The surface that the binder covered on this target, a YdcF family protein from Polynucleobacter, consisted of a partly hydrophobic helical stretch near the C-terminus and neighbouring loops bearing glycines, aromatic rings and charged side chains.

Target sequence: MALIDFLIVGWLPASEFGLQILEDAIPKASLSSYSESDIGGIIILGGAVEGGQIAQDREEVSIYSSAERVTKAFELIRQYPSPHFIFSGFSGRINPTGISEADAFKQLIAEQGLTQMTDKTAHYEKQSRNTYENVLYMKPMIQEYGLKNEAGSLKPWLLITSASHMYRSIKIFEKQGISVIPVPVDYQTANSLQWRAFDLENGMQNWNKLVHEAIGTLAYWSTGKI

Starting design, an 85-residue minibinder: EDYKIFTIQLSDNIRLYILLAVDVLVGILKKDGQYYLFLYPVDDYYPQNIFEVSVIEVDDSDLTDEEIEEIMREAYEEYMKELNQ

Structure prediction before any mutation:
């Protein structure tokens, strides 16, 4: 019995199969199909940037394992400088201390030399405690800052988040009537499974992501959020 | 609605009660007349993926489904009070 548990956690195909299905559920959009004028704005979902007391005390912002959310954001902000962008971060949890994740991301913007370029286009949503609230609290900002087509409808916004999180995120935006173009990053799986790989640490991380999103999707579906 | 409550009969003497919400899963496992309360934070931005487990022991009484659901609602509301502070 212990051997089976060991294999399920460490043999990478066991977790990669489920995670690959999740990461492939929302295909990456071809951004070459979109000009700057086709885009209503850019949304970056938080979770990659460490705010809080450590960032406040050390005056240095750390990036968690989902760093591609941040680096893709910098790429697209430079590529599409006219549209507004919203970073919707994490306000903290029980007894939060230090700076917000959004404030930490704002510091990263400054460190990357982007402050002046984003002076009039950057927006930060700071009150959310979960993904549903990210979308709910961003909705009035999207309506205010989003570019509209000639018919008066909002143009779709680029949505940057981890591939494993994209399905649940898109379903929430759809429920709220907001059109988004998926920009999934932070892939953990390739197109094929690593049949000969054994790695307890990565296996545990993959299972955590898979279980977390499965439970989160069920919770959101059962409460009518998606 | 903020949450949904489910009941799953796992065996003749094991029953699982689940309150499923966007921020947290609250569960009560009834096994052999004993009740085990646990919480699983669902929030994507939570930095720890650690299950919190507490044990509720009730001497010599079977709680009704309604009583168990009320315990889960109370645990959910206490969690949400702490989350919103």
């Amino acid at each position: 019995m212990a051997l089976i548990d060991f294999l399920i956690v460490g043999w990478l195909p066991a977790s990669e199969f489920g995670l690959q299905i999740l990461e492939d559920a929302i295909p990456k959009a071809s951004l070459s199909s979109y000009s700057e004028s086709d885009i209503g704005g850019i949304i970056i979902l938080g979770g990659a940037v460490e705010g809080g007391q450590i960032a406040q005390d050390r005056e240095e912002v750390s990036i968690y394992s989902s760093a591609e959310r941040v680096t893709k954001a910098f790429e697209l902000i430079r590529q599409y400088p006219s549209p507004h962008f919203i970073f919707s971060g994490f306000s903290g949890r029980i007894n939060p201390t230090g700076i917000s994740e959004a404030d930490a991301f704002k510091q990263l913007i400054a460190e990357q030399g982007l402050t002046q370029m984003t002076d009039k286009t950057a927006h930060y949503e700071k009150q959310s405690r979960n993904t549903y609230e990210n979308v709910l609290y961003m909705k009035p900002m999207i309506q205010e800052y989003g570019l509209k087509n000639e018919a008066g409808s909002l143009k779709p916004w680029l949505l940057i988040t981890s591939a494993s999180h994209m399905y649940r995120s898109i379903k929430i935006f759809e429920k709220q009537g907001i059109s988004v173009i998926p920009v999934p990053v932070d892939y953990q799986t390739a197109n094929s499974l690593q049949w000969r790989a054994f790695d307890l640490e990565n296996g545990m991380q993959n299972w955590n992501k898979l279980v977390h999103e499965a439970i989160g999707t069920l919770a959101y579906w059962s409460t009518g959020k998606i | 609605e903020d949450y949904k409550i489910f009941t799953i009969q796992l065996s003749d003497n094991i029953r699982l009660y689940i309150l499923l919400a966007v921020d947290v899963l609250v569960g009560i496992l009834k096994k052999d007349g004993q009740y085990y309360l646990f919480l699983y934070p669902v929030d994507d931005y939570y930095p720890q993926n650690i299950f919190e487990v507490s044990v509720i022991e009730v001497d010599d009484s079977d709680l009704t489904d309604e009583e168990i659901e009320e315990i889960m609602r109370e645990a959910y509301e206490e969690y949400m009070k702490e989350l919103n502070q």

All structures and outcomes described here were computed from models of the interface, not measured.

At the start, the binder's strands lay against the target's helical stretch, and its loop from Val42 to Tyr46 reached toward target Phe90 and Arg93. Each step made paired mutations in the template, meaning the best binder design up to that point.

Tyr45Gln with Tyr46Trp was predicted to be neutral, and the template stayed as it was. Tyr45 had rested against target Gly46, Gly47, Phe90 and Asn130 and hydrogen-bonded to Asn134, whereas the glutamine bonded to target Arg93. Binder position 46 meanwhile left that arginine for target Asn208. The new contacts may have offset those lost.

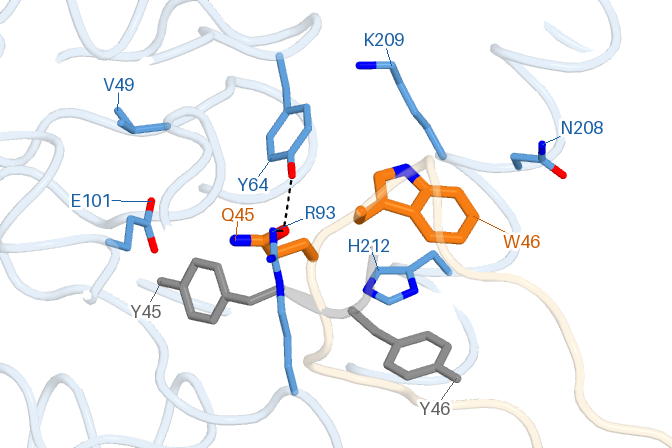
Tyr45Gln and Tyr46Trp near target Arg93 and Asn208, with old side chains in gray, new ones in orange and target residues in blue. Here and below, any dashes link polar atoms that lie close in one sampled model; only those that persist from model to model count as bonds in the text.

Ala21Ile with Asp43Ser came out behind in the prediction and was dropped. Ala21 had grazed target Ala219 and Thr223, and Asp43 had leaned on target Phe90. The variant could not be placed reliably, so crowding by isoleucine and the loss of a useful charge remained only possibilities.

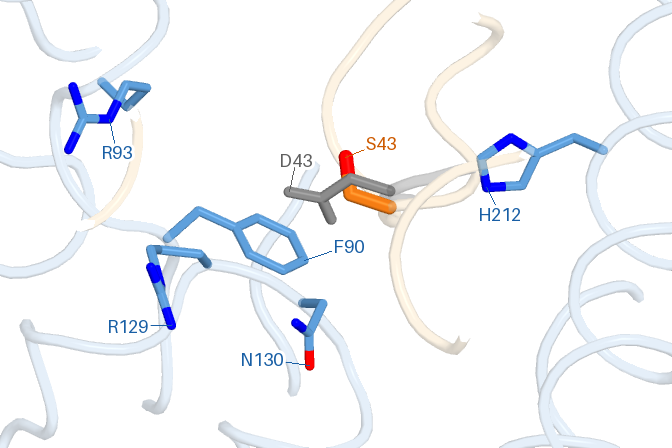
Asp43Ser with target Phe90, Arg93 and Arg129.

Asp2Glu and Val42Glu left predicted binding about the same and were not kept. Val42 had made a backbone hydrogen bond to target His212. In a shifted pose, Glu42 formed a salt bridge with target Arg168 while binder Asp44 lost its own, suggesting that one acid simply replaced another. Binder position 2 still only brushed target Thr223.

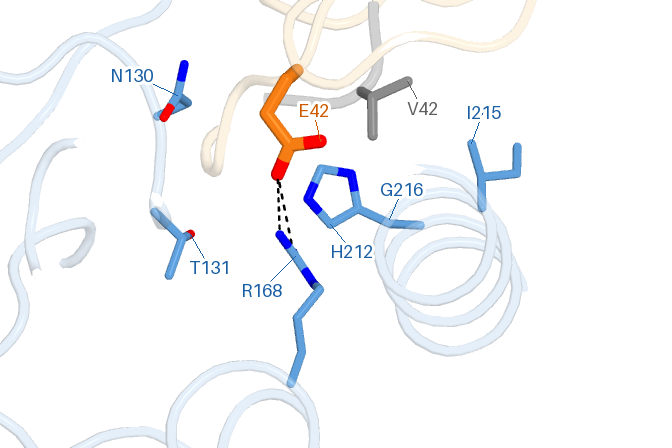
Val42Glu beside target Arg168 and His212.

Paired next with Glu82Phe, Asp2Glu came out level in the prediction, leaving the template unchanged. Glu82, on the binder's helix, had no stable partner, and the phenylalanine only skimmed target Ile94. Binder Asp43 gained hydrogen bonding to target Thr131, perhaps balanced by the loss of binder Asp44's bridge to target Arg168.

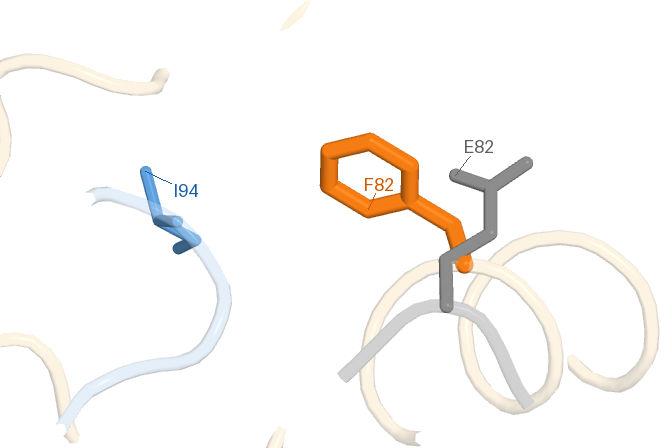
Glu82Phe next to target Ile94.

Glu1Asp with Ala21Ser was predicted to strengthen binding, and both entered the template. Their own contacts did not explain the gain: residue 1 kept its backbone hydrogen bond to target Lys225, and residue 21 still grazed target Ala219 and Thr223. The benefit may have been indirect, since binder Asp43 took over the bridge to target Arg168 and bonded to target Tyr220 and the Thr131 backbone.

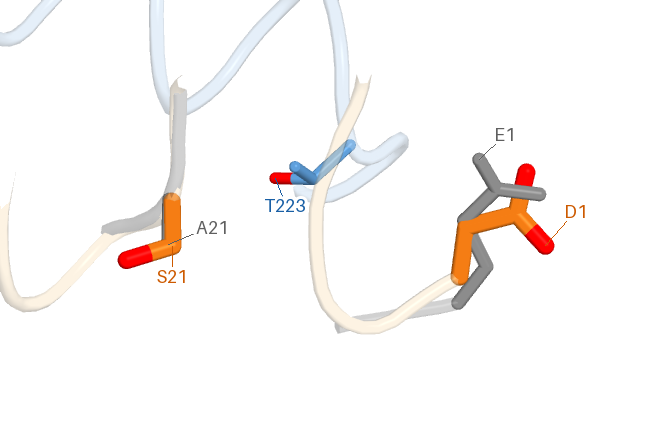
Glu1Asp and Ala21Ser around target Thr223.

Tyr40Ile and Val42Ser made the design less likely to bind, by the model, and were discarded. Tyr40, on the fourth strand, had covered target Ile215 and hydrogen-bonded to His212. Isoleucine, shorter and lacking a hydroxyl, held neither contact, and Ser42 lost the backbone bond that valine had made to the same histidine. Either loss could have loosened the hold on the helix.

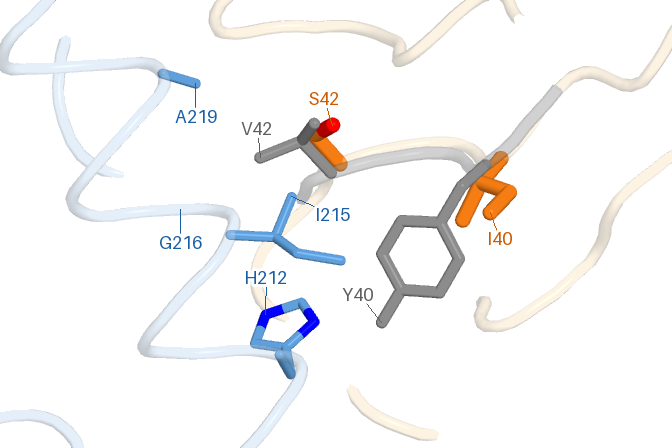
Tyr40Ile and Val42Ser facing target His212 and Ile215.

Asp23Glu with Tyr45His came out ahead in the prediction and became the template. Glu23 gave up the aspartate's hydrogen bond to target Asn130. His45 stayed against target Gly47 and Phe90 but bonded to the backbone of Gly46 instead of Gly47. The smaller ring may have let the loop resettle, as binder Pro47 now met target Asn208, Lys209 and His212, though neither mutation was tested alone.

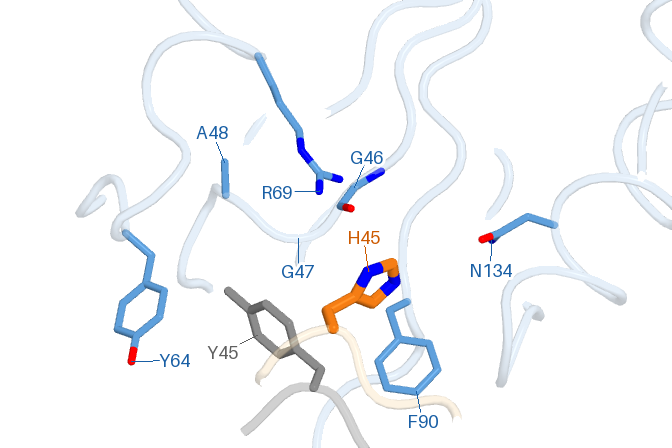
Tyr45His among target Gly46, Gly47 and Phe90.

Asp1Tyr and Phe51Trp were predicted to weaken binding greatly and were not retained. Phe51, in a binder loop, had nestled among target Val9, Met204, Trp207 and Asn208. Tryptophan lay against target Ile215 instead, suggesting that the larger ring did not fit that mostly hydrophobic site. Tyr1 also lost the aspartate's light contact with target Thr223 and Lys225.

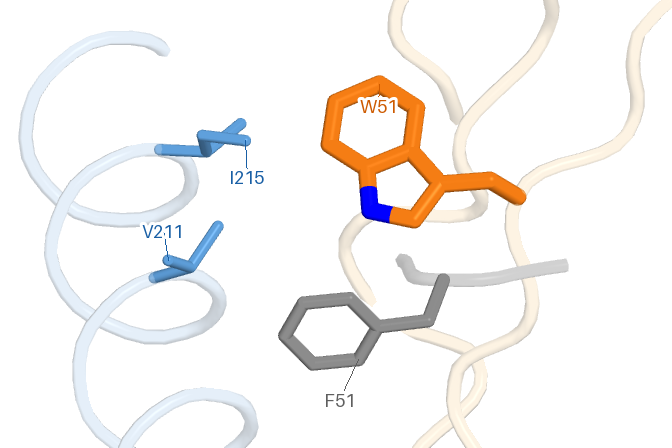
Phe51Trp near target Val211 and Ile215, with the old binder laid onto the new pose.

Lys4Met with Asp44Glu fell far behind in the prediction, so the template stood. Methionine preserved the first strand's contact with target Ser222. Asp44 had only brushed target Phe90 and His212, while the longer glutamate pressed against Phe90, and binder Pro47 came away from the target helix. A displaced loop was plausible, but the contacts did not clearly account for so large a drop.

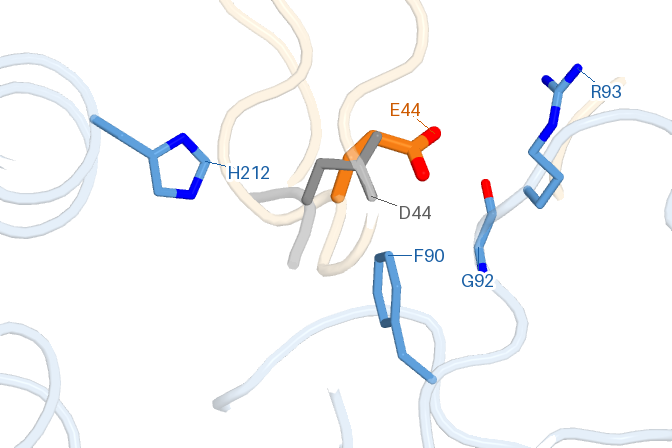
Asp44Glu with target Phe90, Arg93 and His212.

His45Tyr combined with Pro47Ser was predicted to be deleterious and was set aside. The tyrosine found no lasting contact where histidine had engaged the target's glycines and Phe90. Ser47 exchanged proline's hold on the helix for a faint touch on target Gly47 and Tyr64, and binder Ile50 lost target Trp207, Asn208 and Val211. Proline's rigidity may have been organizing the whole loop.

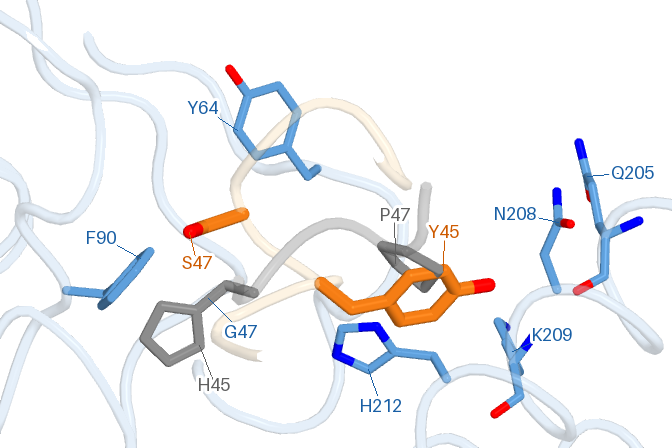
His45Tyr and Pro47Ser with target Gly47, Tyr64, Phe90 and Asn208.

With Tyr40His and Asn49Leu, the design was much less likely to bind, by the model, and neither was kept. Histidine reproduced neither tyrosine's contact with target Ile215 nor its bond to the His212 backbone. Binder position 49 touched target Asn208 only lightly before and after. Together with the earlier isoleucine variant, this suggested that position 40 needed tyrosine's reach.

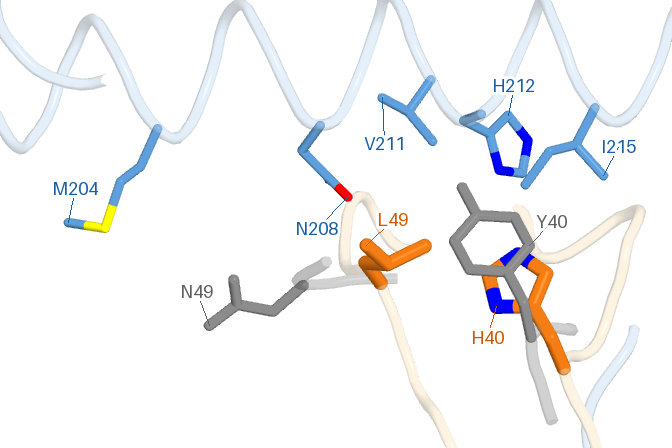
Tyr40His and Asn49Leu along target Asn208, His212 and Ile215.

His45Tyr combined with Asp59Leu was predicted to strengthen binding greatly, and the template took both. With Pro47 present, Tyr45 lay against target Gly47, Phe90 and Glu101 and hydrogen-bonded to the target backbone at Val49 and Gly51. Binder Asp44 engaged target Phe90 and His212, although Pro47 left the helix. Binder position 59 had no persistent target contact in either form. The tyrosine offered the more visible explanation, but an indirect contribution from leucine could not be excluded.

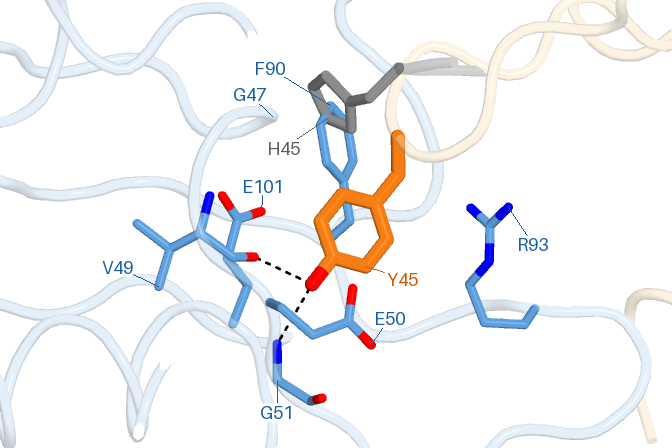
His45Tyr among target Gly47, Val49, Gly51, Phe90 and Glu101.

Lys4Arg and Leu20Ala were predicted to weaken binding and went no further. Arginine met target Ser222 as lysine had. On the second strand, Leu20 had spanned target Leu218 and Ala219, whereas alanine reached only Ala219. Reduced hydrophobic coverage was the likelier cause, even though binder Phe6 picked up contact with target Leu218.

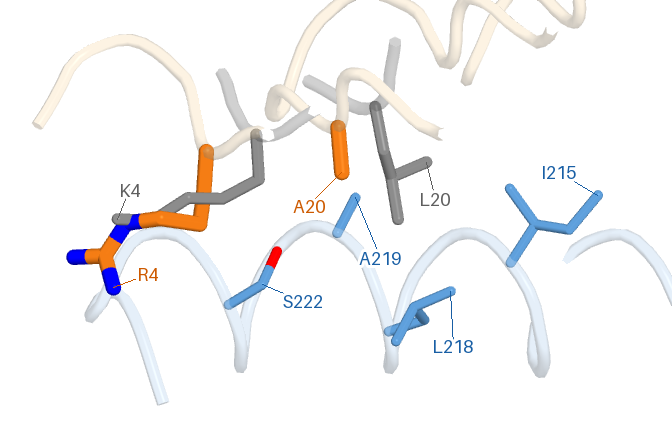
Leu20Ala and Lys4Arg opposite target Leu218, Ala219 and Ser222.

Tyr3Asn with Phe51Met came out far behind in the prediction and was rejected. Tyr3 had scarcely reached target Thr223, while Phe51 had occupied the site around target Met204 and Trp207. The variant's placement was too uncertain for its contacts to be read. Still, the result fitted a preference for phenylalanine over both flexible methionine and bulky tryptophan.

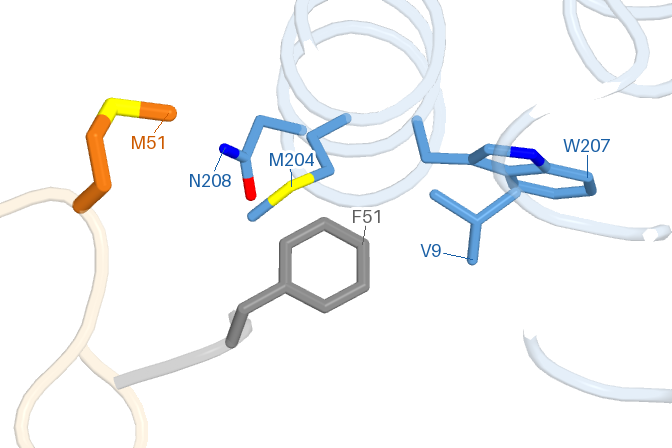
Phe51Met near target Val9, Met204, Trp207 and Asn208, with the variant laid onto the earlier design's pose.

Asp2Thr and Leu25Phe made no appreciable difference to predicted binding, and the template was retained. Residue 2 again just grazed target Thr223. On the third strand, phenylalanine rested on target Ile215 as leucine had, so that position appeared to accept either hydrophobic shape.

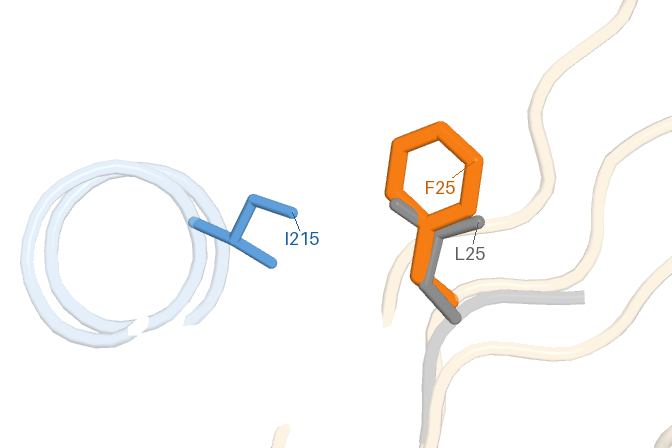
Leu25Phe against target Ile215.

Asp43Glu with Asp44Glu was predicted to be strongly deleterious and was not adopted. Asp43 had formed a salt bridge with target Arg93, while Asp44 had bridged to target Arg168 and hydrogen-bonded to Thr131 and His212. Glu43 merely skimmed target Arg129 and Asn130, and Glu44 turned to target Arg93, with a backbone bond to His212. Binder Tyr45 also lost its bonds to the target backbone. Because the charges were unchanged, the added length probably upset the loop's fit.

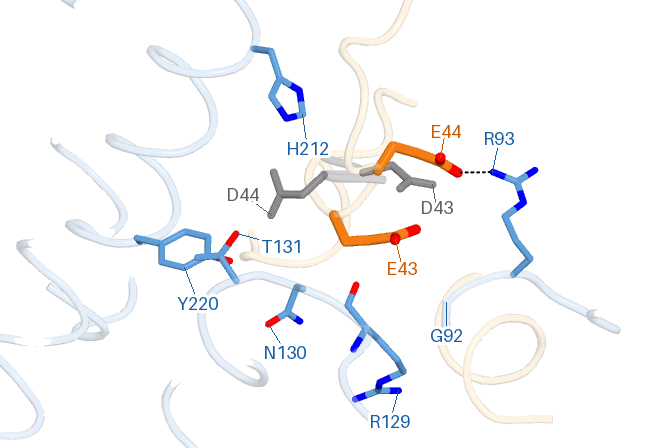
Asp43Glu and Asp44Glu with target Arg93, Arg129, Thr131 and His212.

The best design overall was the template produced by His45Tyr and Asp59Leu, which came out far ahead of the start in the prediction and had a confidently modelled interface. It carried Glu1Asp, Ala21Ser, Asp23Glu and Asp59Leu, with position 45 back at its original tyrosine.

Final sequence: DDYKIFTIQLSDNIRLYILLSVEVLVGILKKDGQYYLFLYPVDDYYPQNIFEVSVIEVLDSDLTDEEIEEIMREAYEEYMKELNQ

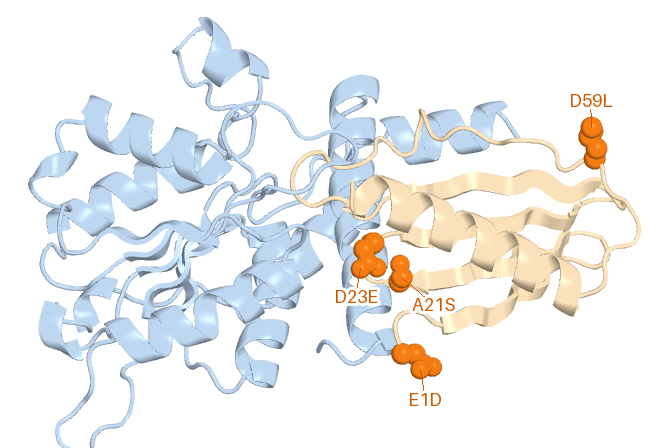
The whole final complex, with the target in pale blue, the binder in pale orange and side chains that differ from the start as orange spheres.

Along the target's helical stretch, the predictions favored well-fitted hydrophobic side chains: binder Leu20 on target Leu218 and Ala219, binder Tyr40 and a leucine or phenylalanine at 25 on target Ile215, and binder Ile50 and Phe51 around target Trp207. Toward the target's loops, they favored short acids at binder positions 43 and 44, paired with target Arg93 and Arg168, followed by a tyrosine at 45 able to bond to the target backbone and a proline at 47.

Because mutations came in pairs, each preference remained an inference. On that footing, the predictions argued against lengthening the binder's aspartates at 43 and 44, shrinking Leu20 or Tyr40, replacing Pro47 with serine, or exchanging Phe51 for a larger or more flexible side chain.